Interface mutations in a minibinder against an exodeoxyribonuclease VII subunit

A phenylalanine sits midway along the binding site on the small subunit of exodeoxyribonuclease VII from a Clostridiaceae bacterium. It belongs to a largely hydrophobic helical surface, with a polar loop at one end and glutamates toward the other. All structures and binding outcomes here are computed, and none has been measured.

Target sequence: MKKEKSKLEELIIDKEPESFQKALDEIAKIVDELESTQNDLERSVKLFKRGSFLNKWAEAYLNEMEEEIKKITDSEV

Starting binder sequence: EEEEEEEEEEEEKEEEEEVKIIMIKIKILKIILSLMKKLLKIGFILYFFAKKASKEEEEGEGAEPLEEIIGRLIEKAKKLKKILFELIKEVLDD

Predicted complex (target, then binder):
Amino acid sequence: MKKEKSKLEELIIDKEPESFQKALDEIAKIVDELESTQNDLERSVKLFKRGSFLNKWAEAYLNEMEEEIKKITDSEV
Amino acid sequence: EEEEEEEEEEEEKEEEEEVKIIMIKIKILKIILSLMKKLLKIGFILYFFAKKASKEEEEGEGAEPLEEIIGRLIEKAKKLKKILFELIKEVLDD
Repeated sequence: MKKEKSKLEELIIDKEPESFQKALDEIAKIVDELESTQNDLERSVKLFKRGSFLNKWAEAYLNEMEEEIKKITDSEV
Repeated sequence: EEEEEEEEEEEEKEEEEEVKIIMIKIKILKIILSLMKKLLKIGFILYFFAKKASKEEEEGEGAEPLEEIIGRLIEKAKKLKKILFELIKEVLDD
């Protein structure tokens, strides 16, 4: 009765990553899987959407860090 | 009193150098993300070109240009992945 099919849930497109490092690792894995997943359009679309979300999230993370650093340098005076 | 001011000035200078290093690291990480975005697009597009080339091979026409395009995309992806991996290793190994 209690049986988990462990594949569809790992591709939750808009789940925030645990860290910036994990986001990069996951994007790299998605890139590799996209290159080898030629038989499954649905999975290819999900992988692309997930990778794009992670990439956007990581960009926003870096932009936020850049802004924080600018605040530190500006408020030093 | 003057010693305190000199010590504070030296600390500020070291903090400025640390900030510059962090800003450079952020710039490199942004380049890494840009490369990953290109790789995502290439990987997704390869699916459609491979499928289209398979169809045109059956018809006996036009498959040659698509296979060359696919081959060039794969080569580009391999080169970008090598650069990406080296950048990630250098930045995250600090």

The 94-residue binder lays its first helix along this surface. Mutations are always in the binder. Each mutant is compared with the parent, the best design so far, and its mutations carry forward only if it replaces that parent.

The first mutant combines G43L and F44Q. G43 grazes target L34, while F44 rests against target S44, V45 and F48. Predicted affinity falls, and no reliable pose emerges. Glutamine may cover this greasy patch poorly, although the two effects are not separated.

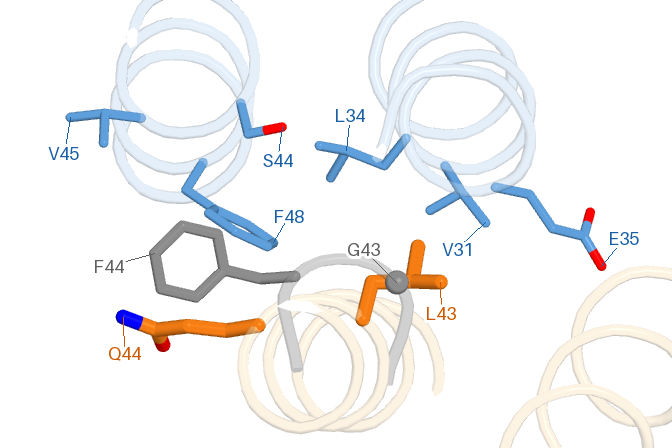
F44Q and G43L near target L34, V45 and F48, with old side chains gray, new ones orange and target residues blue. Dashes in these pictures mark polar contacts in a single prediction; some don't hold up in repeat predictions, and the text doesn't count them.

E15D, L40K and Y47F come next. E15 lies near the like-charged target E76, L40 nestles among target I27, I30, V31, F48 and G51, and Y47 meets target Q38 and L41. The result is a predicted loss, with no dependable model of the complex. A lysine charge in hydrophobic surroundings is the likeliest cause.

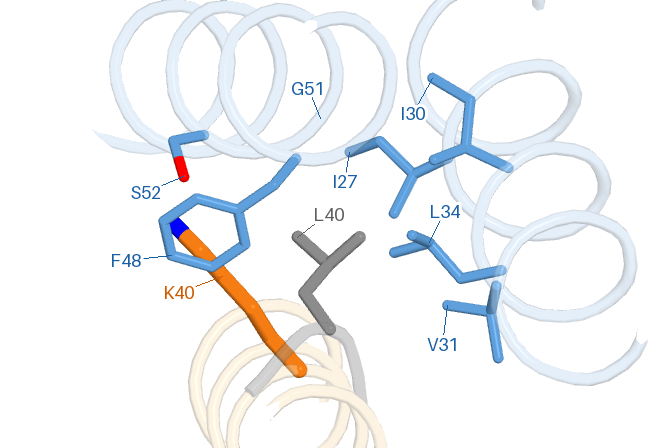
L40K, overlaid on the parent's pose, among target I27, V31 and F48.

K37M, Y47H and K51F alter a lysine that touches target N55 and pairs with target E59, the same tyrosine, and a lysine with no stable contact. This mutant is superior by the score and becomes the parent. M37 trades the salt bridge for packing against target F48, S52 and N55, while H47 hydrogen-bonds to the backbone of target Q38. F51 finds no lasting partner. Either the packing or the bond could contribute.

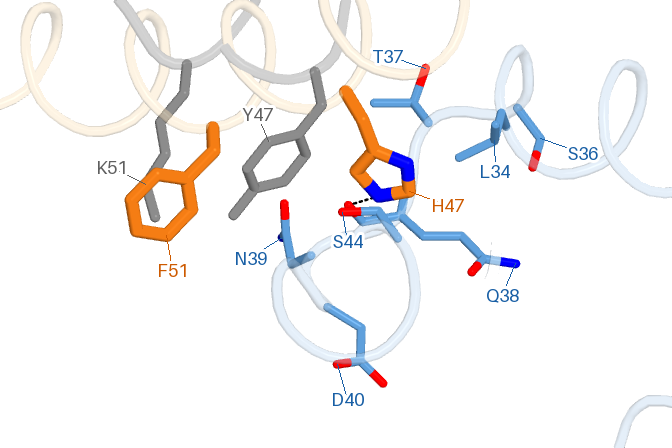
Y47H and K51F beside target T37, Q38 and S44.

M36A, F44H and H47Q replace side chains that contact target L24 and I27, target V45 and F48, and target Q38, respectively. Predicted affinity holds level. A36 makes only glancing contact, but H44 hydrogen-bonds to target S44, and Q47 to the backbone of target L34, S36 and N39. The new bonds may offset the lost packing.

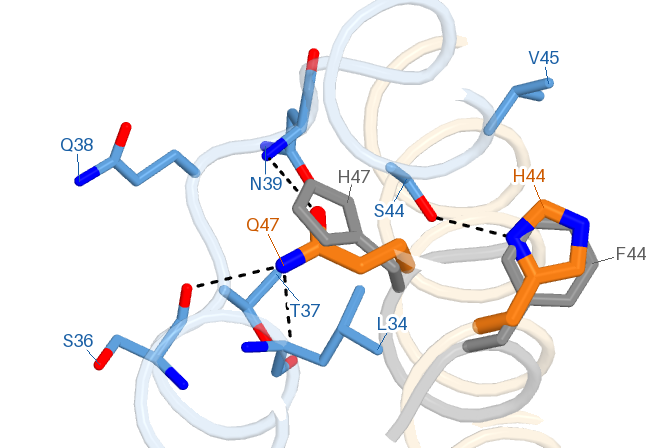
H47Q and F44H near target S36, N39 and S44.

G43L is now paired with H47N, changing the glycine beside target L34 and the histidine bonded to target Q38. A predicted gain makes this the new parent. L43 fills space against target V31, L34 and E35, and N47 bonds to target S44 and the backbone of target L34 and T37. Both plausibly help, and the result points to F44Q as the liability in the first mutant.

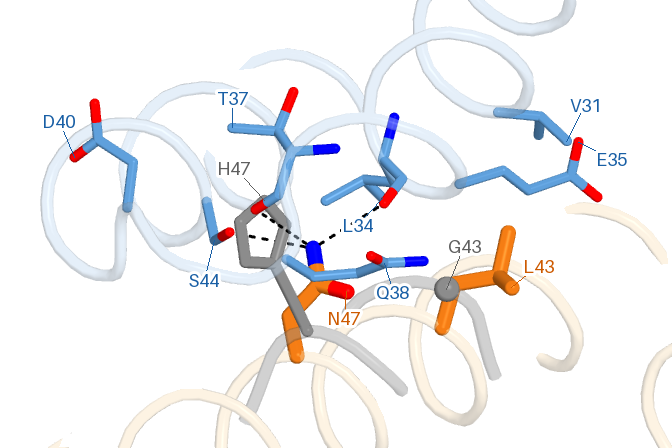
H47N and G43L with target V31, L34, T37 and S44.

The next mutant carries I26Q, L33F and K81V. I26 lies against target M65 and E66, and L33 against target N55, A58, E59 and L62. K81, on the second helix, forms salt bridges with target D32 and E35. Predicted affinity falls sharply, and the pose becomes uncertain. Crowding at 33, polarity at 26 or the missing charge could each be responsible.

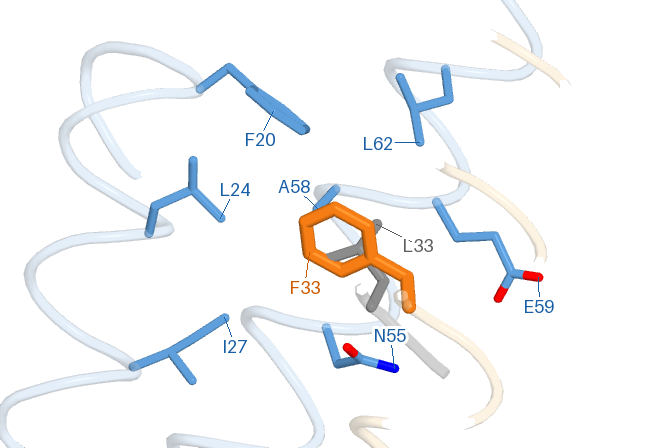
L33F among target F20, N55, A58 and L62.

L33A and K81E change the same leucine by target A58 and the same salt-bridging lysine. The predicted loss is large, again without a trustworthy pose. Alanine may leave a gap, and glutamate would be expected to repel target D32 and E35.

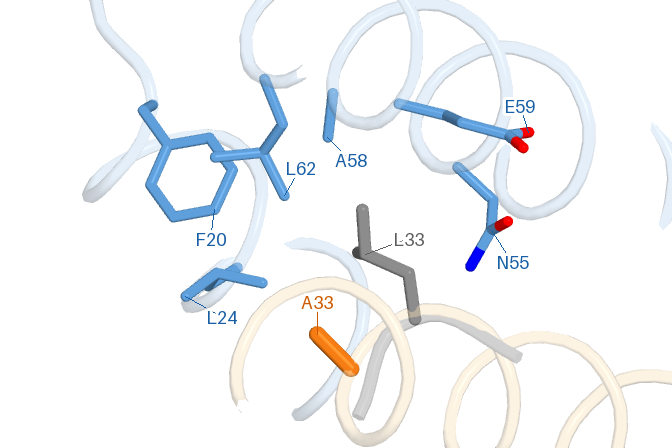
L33A, overlaid on the parent's pose, near target N55, A58 and L62.

L33T revisits that leucine, together with K41E at a lysine leaning on target F48. The score is essentially unchanged. T33 touches target F20 and retains the backbone hydrogen bond to target N55, and E41 still meets target F48. Leucine is thus dispensable at 33, which raises suspicion of the K81 mutations without isolating them.

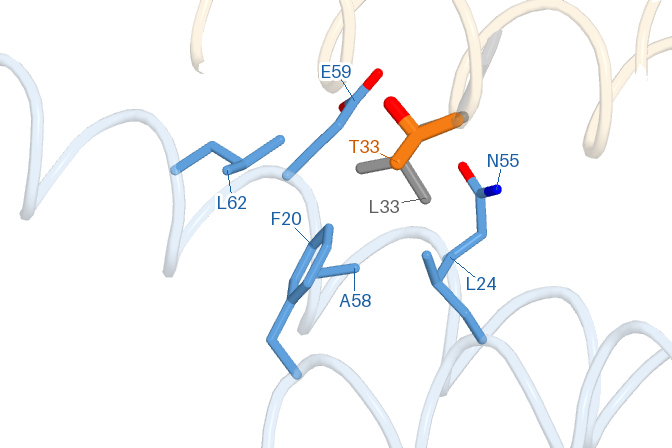
L33T near target F20, N55 and A58.

I22V, I26L and M37E affect a marginal contact with target I69, the packing on target M65 and E66, and the methionine over target F48, S52 and N55. Neither a gain nor a loss is predicted. V22 remains marginal, L26 keeps only target E66, and E37 just brushes target N55. The methionine's packing appears to matter little.

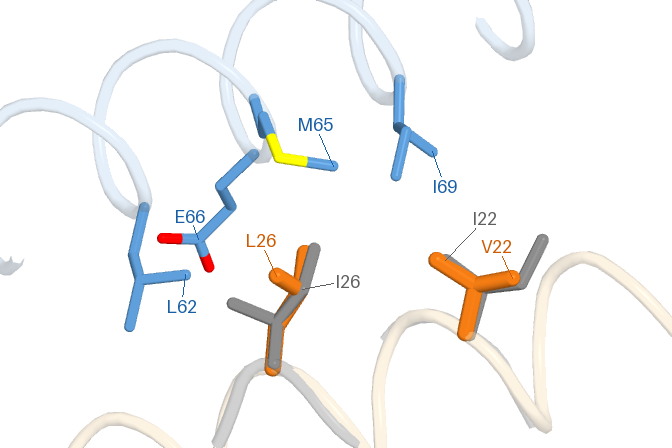
I26L and I22V near target M65, E66 and I69.

In the L29A and K30R mutant, the original leucine touches target F20 and L62, and the lysine touches target L62, bonds to target N63 and pairs with target E66. Predicted affinity stays about the same. Both replacements keep these partners, arginine presumably because it also offers a long, positive side chain.

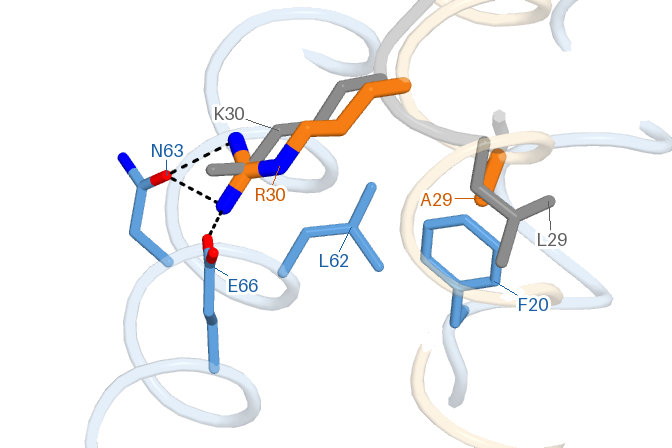
K30R and L29A with target F20, L62, N63 and E66.

M36Y and A50Y put tyrosines in place of a methionine on target L24 and I27 and an alanine on target Q38. Predicted affinity rises, and both are carried forward. Y36 spreads across target I27, A28 and V31, while Y50 stays with target Q38. The rings may bury more surface, though neither is tested alone.

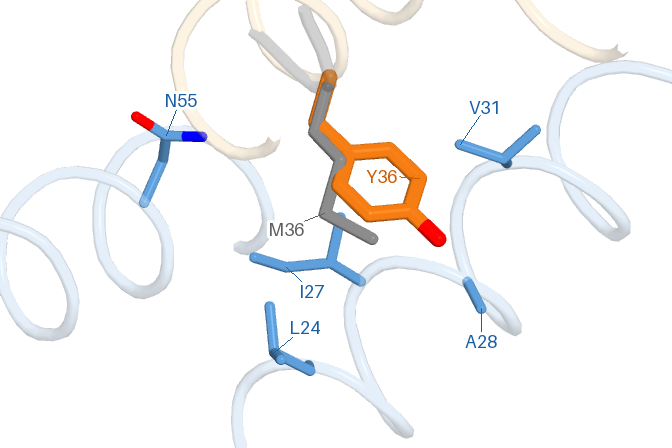
M36Y beside target L24, I27, A28 and V31.

M37V and L43Y follow, at residues covering target F48, S52 and N55 and target V31, L34 and E35, respectively. The mutant scores on a par with the parent. V37 retains only target N55, whereas Y43 keeps all of the leucine's partners, suggesting room for a larger side chain there.

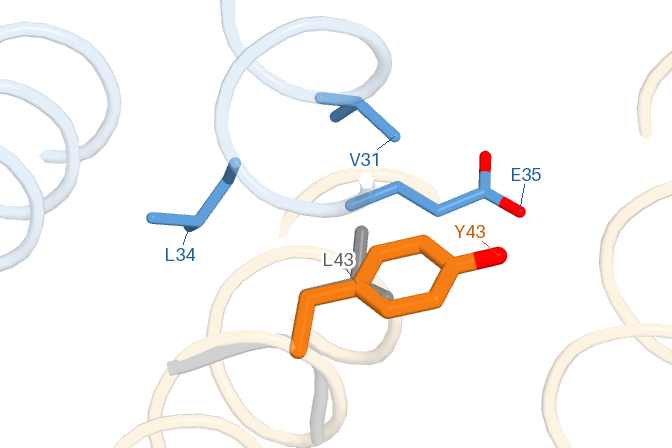
L43Y against target V31, L34 and E35.

Y36F and L43V remove a hydroxyl from the ring on target I27, A28 and V31 and shorten the leucine on target V31, L34 and E35. This mutant is inferior by the score. F36 touches target L24, I27 and A28, and V43 only target L34 and E35. Both positions lose target V31, which may explain the decline.

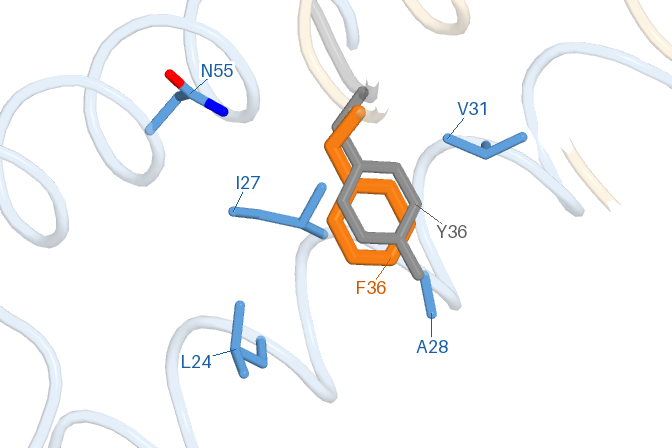
Y36F near target L24, I27, A28 and V31.

E1S, E4L and F44L change two glutamates without persistent target contacts and the ring on target S44, V45 and F48. The outcome is a predicted gain, and this mutant becomes the parent. L44 keeps the same partners, while S1 and L4 make no regular contact. The contacts do not account for the improvement.

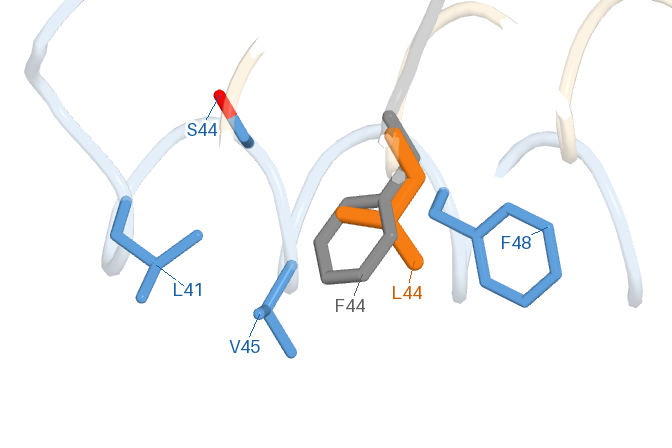
F44L with target S44, V45 and F48.

L33M, Y50M and F51L act on the leucine by target N55, A58 and E59, the tyrosine on target Q38, and a phenylalanine that now reaches target L41. Predicted affinity is about level. M33 extends to target F20 and L24, and M50 and L51 keep their partners, so rings seem unnecessary at this end.

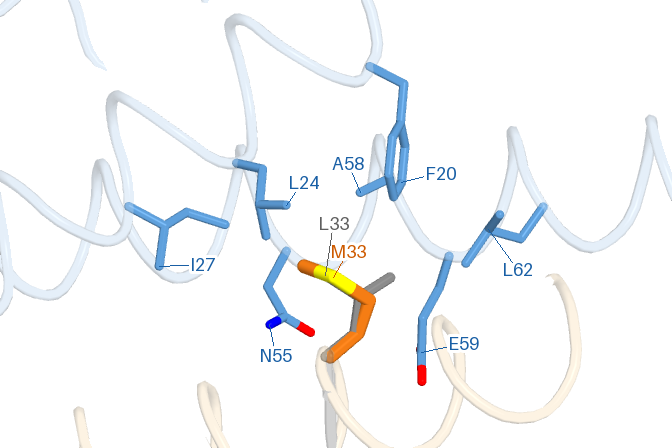
L33M among target F20, L24, N55 and A58.

E16I, M37G and L84V alter two positions lacking stable target contacts and the methionine over target F48, S52 and N55. The score shows no clear change. I16 and V84 remain uninvolved, and G37 only skims target N55, further evidence that position 37 bears little load.

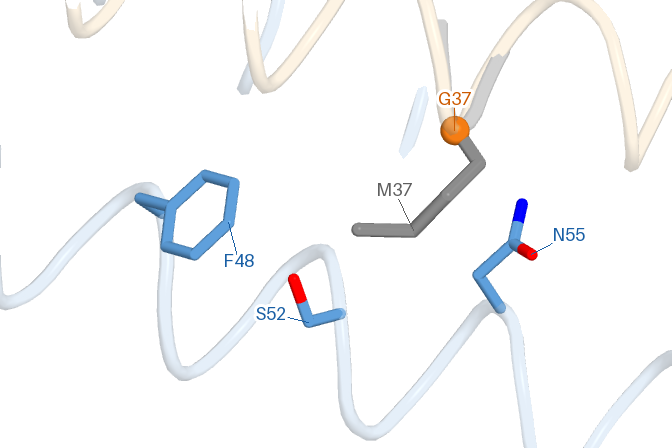
M37G beside target F48, S52 and N55.

I22K, L39V and K41R replace residues that graze target I69, rest on target V31 and lean on target F48, respectively. A large predicted loss follows, and the binder shifts position. V39 now meets target L62, K22 and R41 have no consistent partners, and contacts with target T73 and L41 disappear. The original fit seems disrupted, but no single mutation can be blamed.

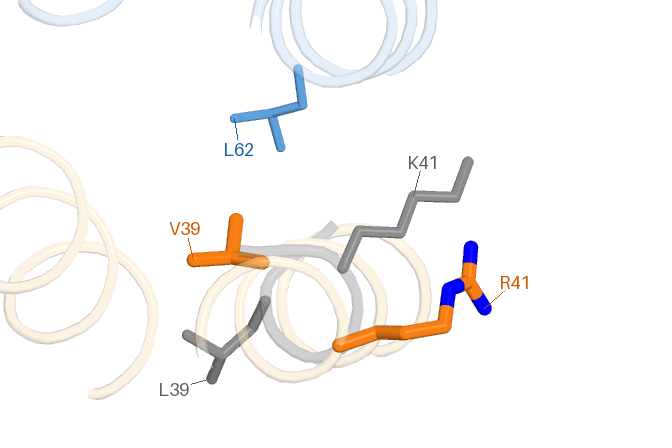
L39V and K41R with target L62, the parent overlaid on the mutant's pose.

L29M and L33R change the leucine on target F20 and L62 and the one by target N55, A58 and E59. Predicted affinity falls steeply, leaving no credible pose. Since threonine and methionine are tolerated at 33, a bulky charged group near the target's hydrophobic residues is the more probable problem.

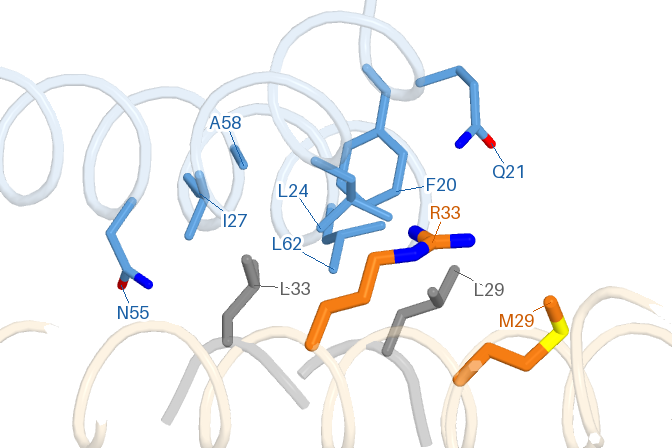
L33R and L29M, overlaid on the parent's pose, near target F20, L24 and L62.

The best design carries E1S, E4L, M36Y, K37M, G43L, F44L, Y47N, A50Y and K51F. It is far superior to the starting binder by the score, and its interface is modelled with confidence.

Final binder sequence: SEELEEEEEEEEKEEEEEVKIIMIKIKILKIILSLYMKLLKILLILNFFYFKASKEEEEGEGAEPLEEIIGRLIEKAKKLKKILFELIKEVLDD

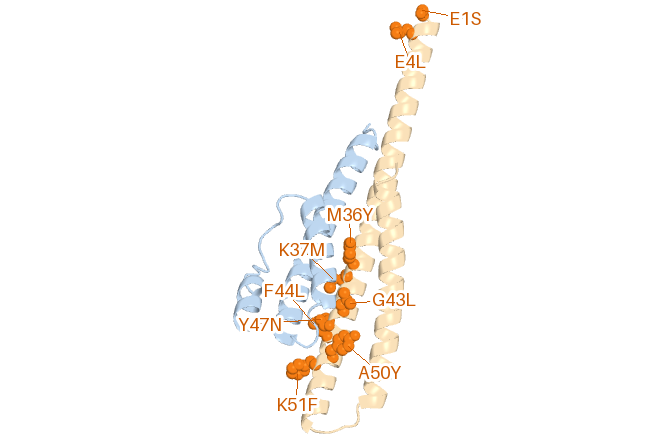
The final complex, with the target pale blue, the binder pale orange and side chains that differ from the start as orange spheres.

For this target, the predictions favor a long helix with a hydrophobic center. That means leucines at binder positions 40 and 44 around target F48, with Y36, L39 and a leucine or tyrosine at 43 covering target V31. Binder position 47 suits a hydrogen-bonding side chain, such as asparagine, facing the target's loop. Position 33 accepts leucine, methionine or threonine, while 37 and 50 are permissive. Positive charges at 30 and 81 complement target E66 and E35, and binder V19, M23 and I26 extend the packing along the target's last helix.

The predictions argue against charge at binder positions 33 and 40, glutamine at 44, loss of the positive charge at 81, and reduced coverage of target V31. Each warning is an inference from mutants carrying several changes.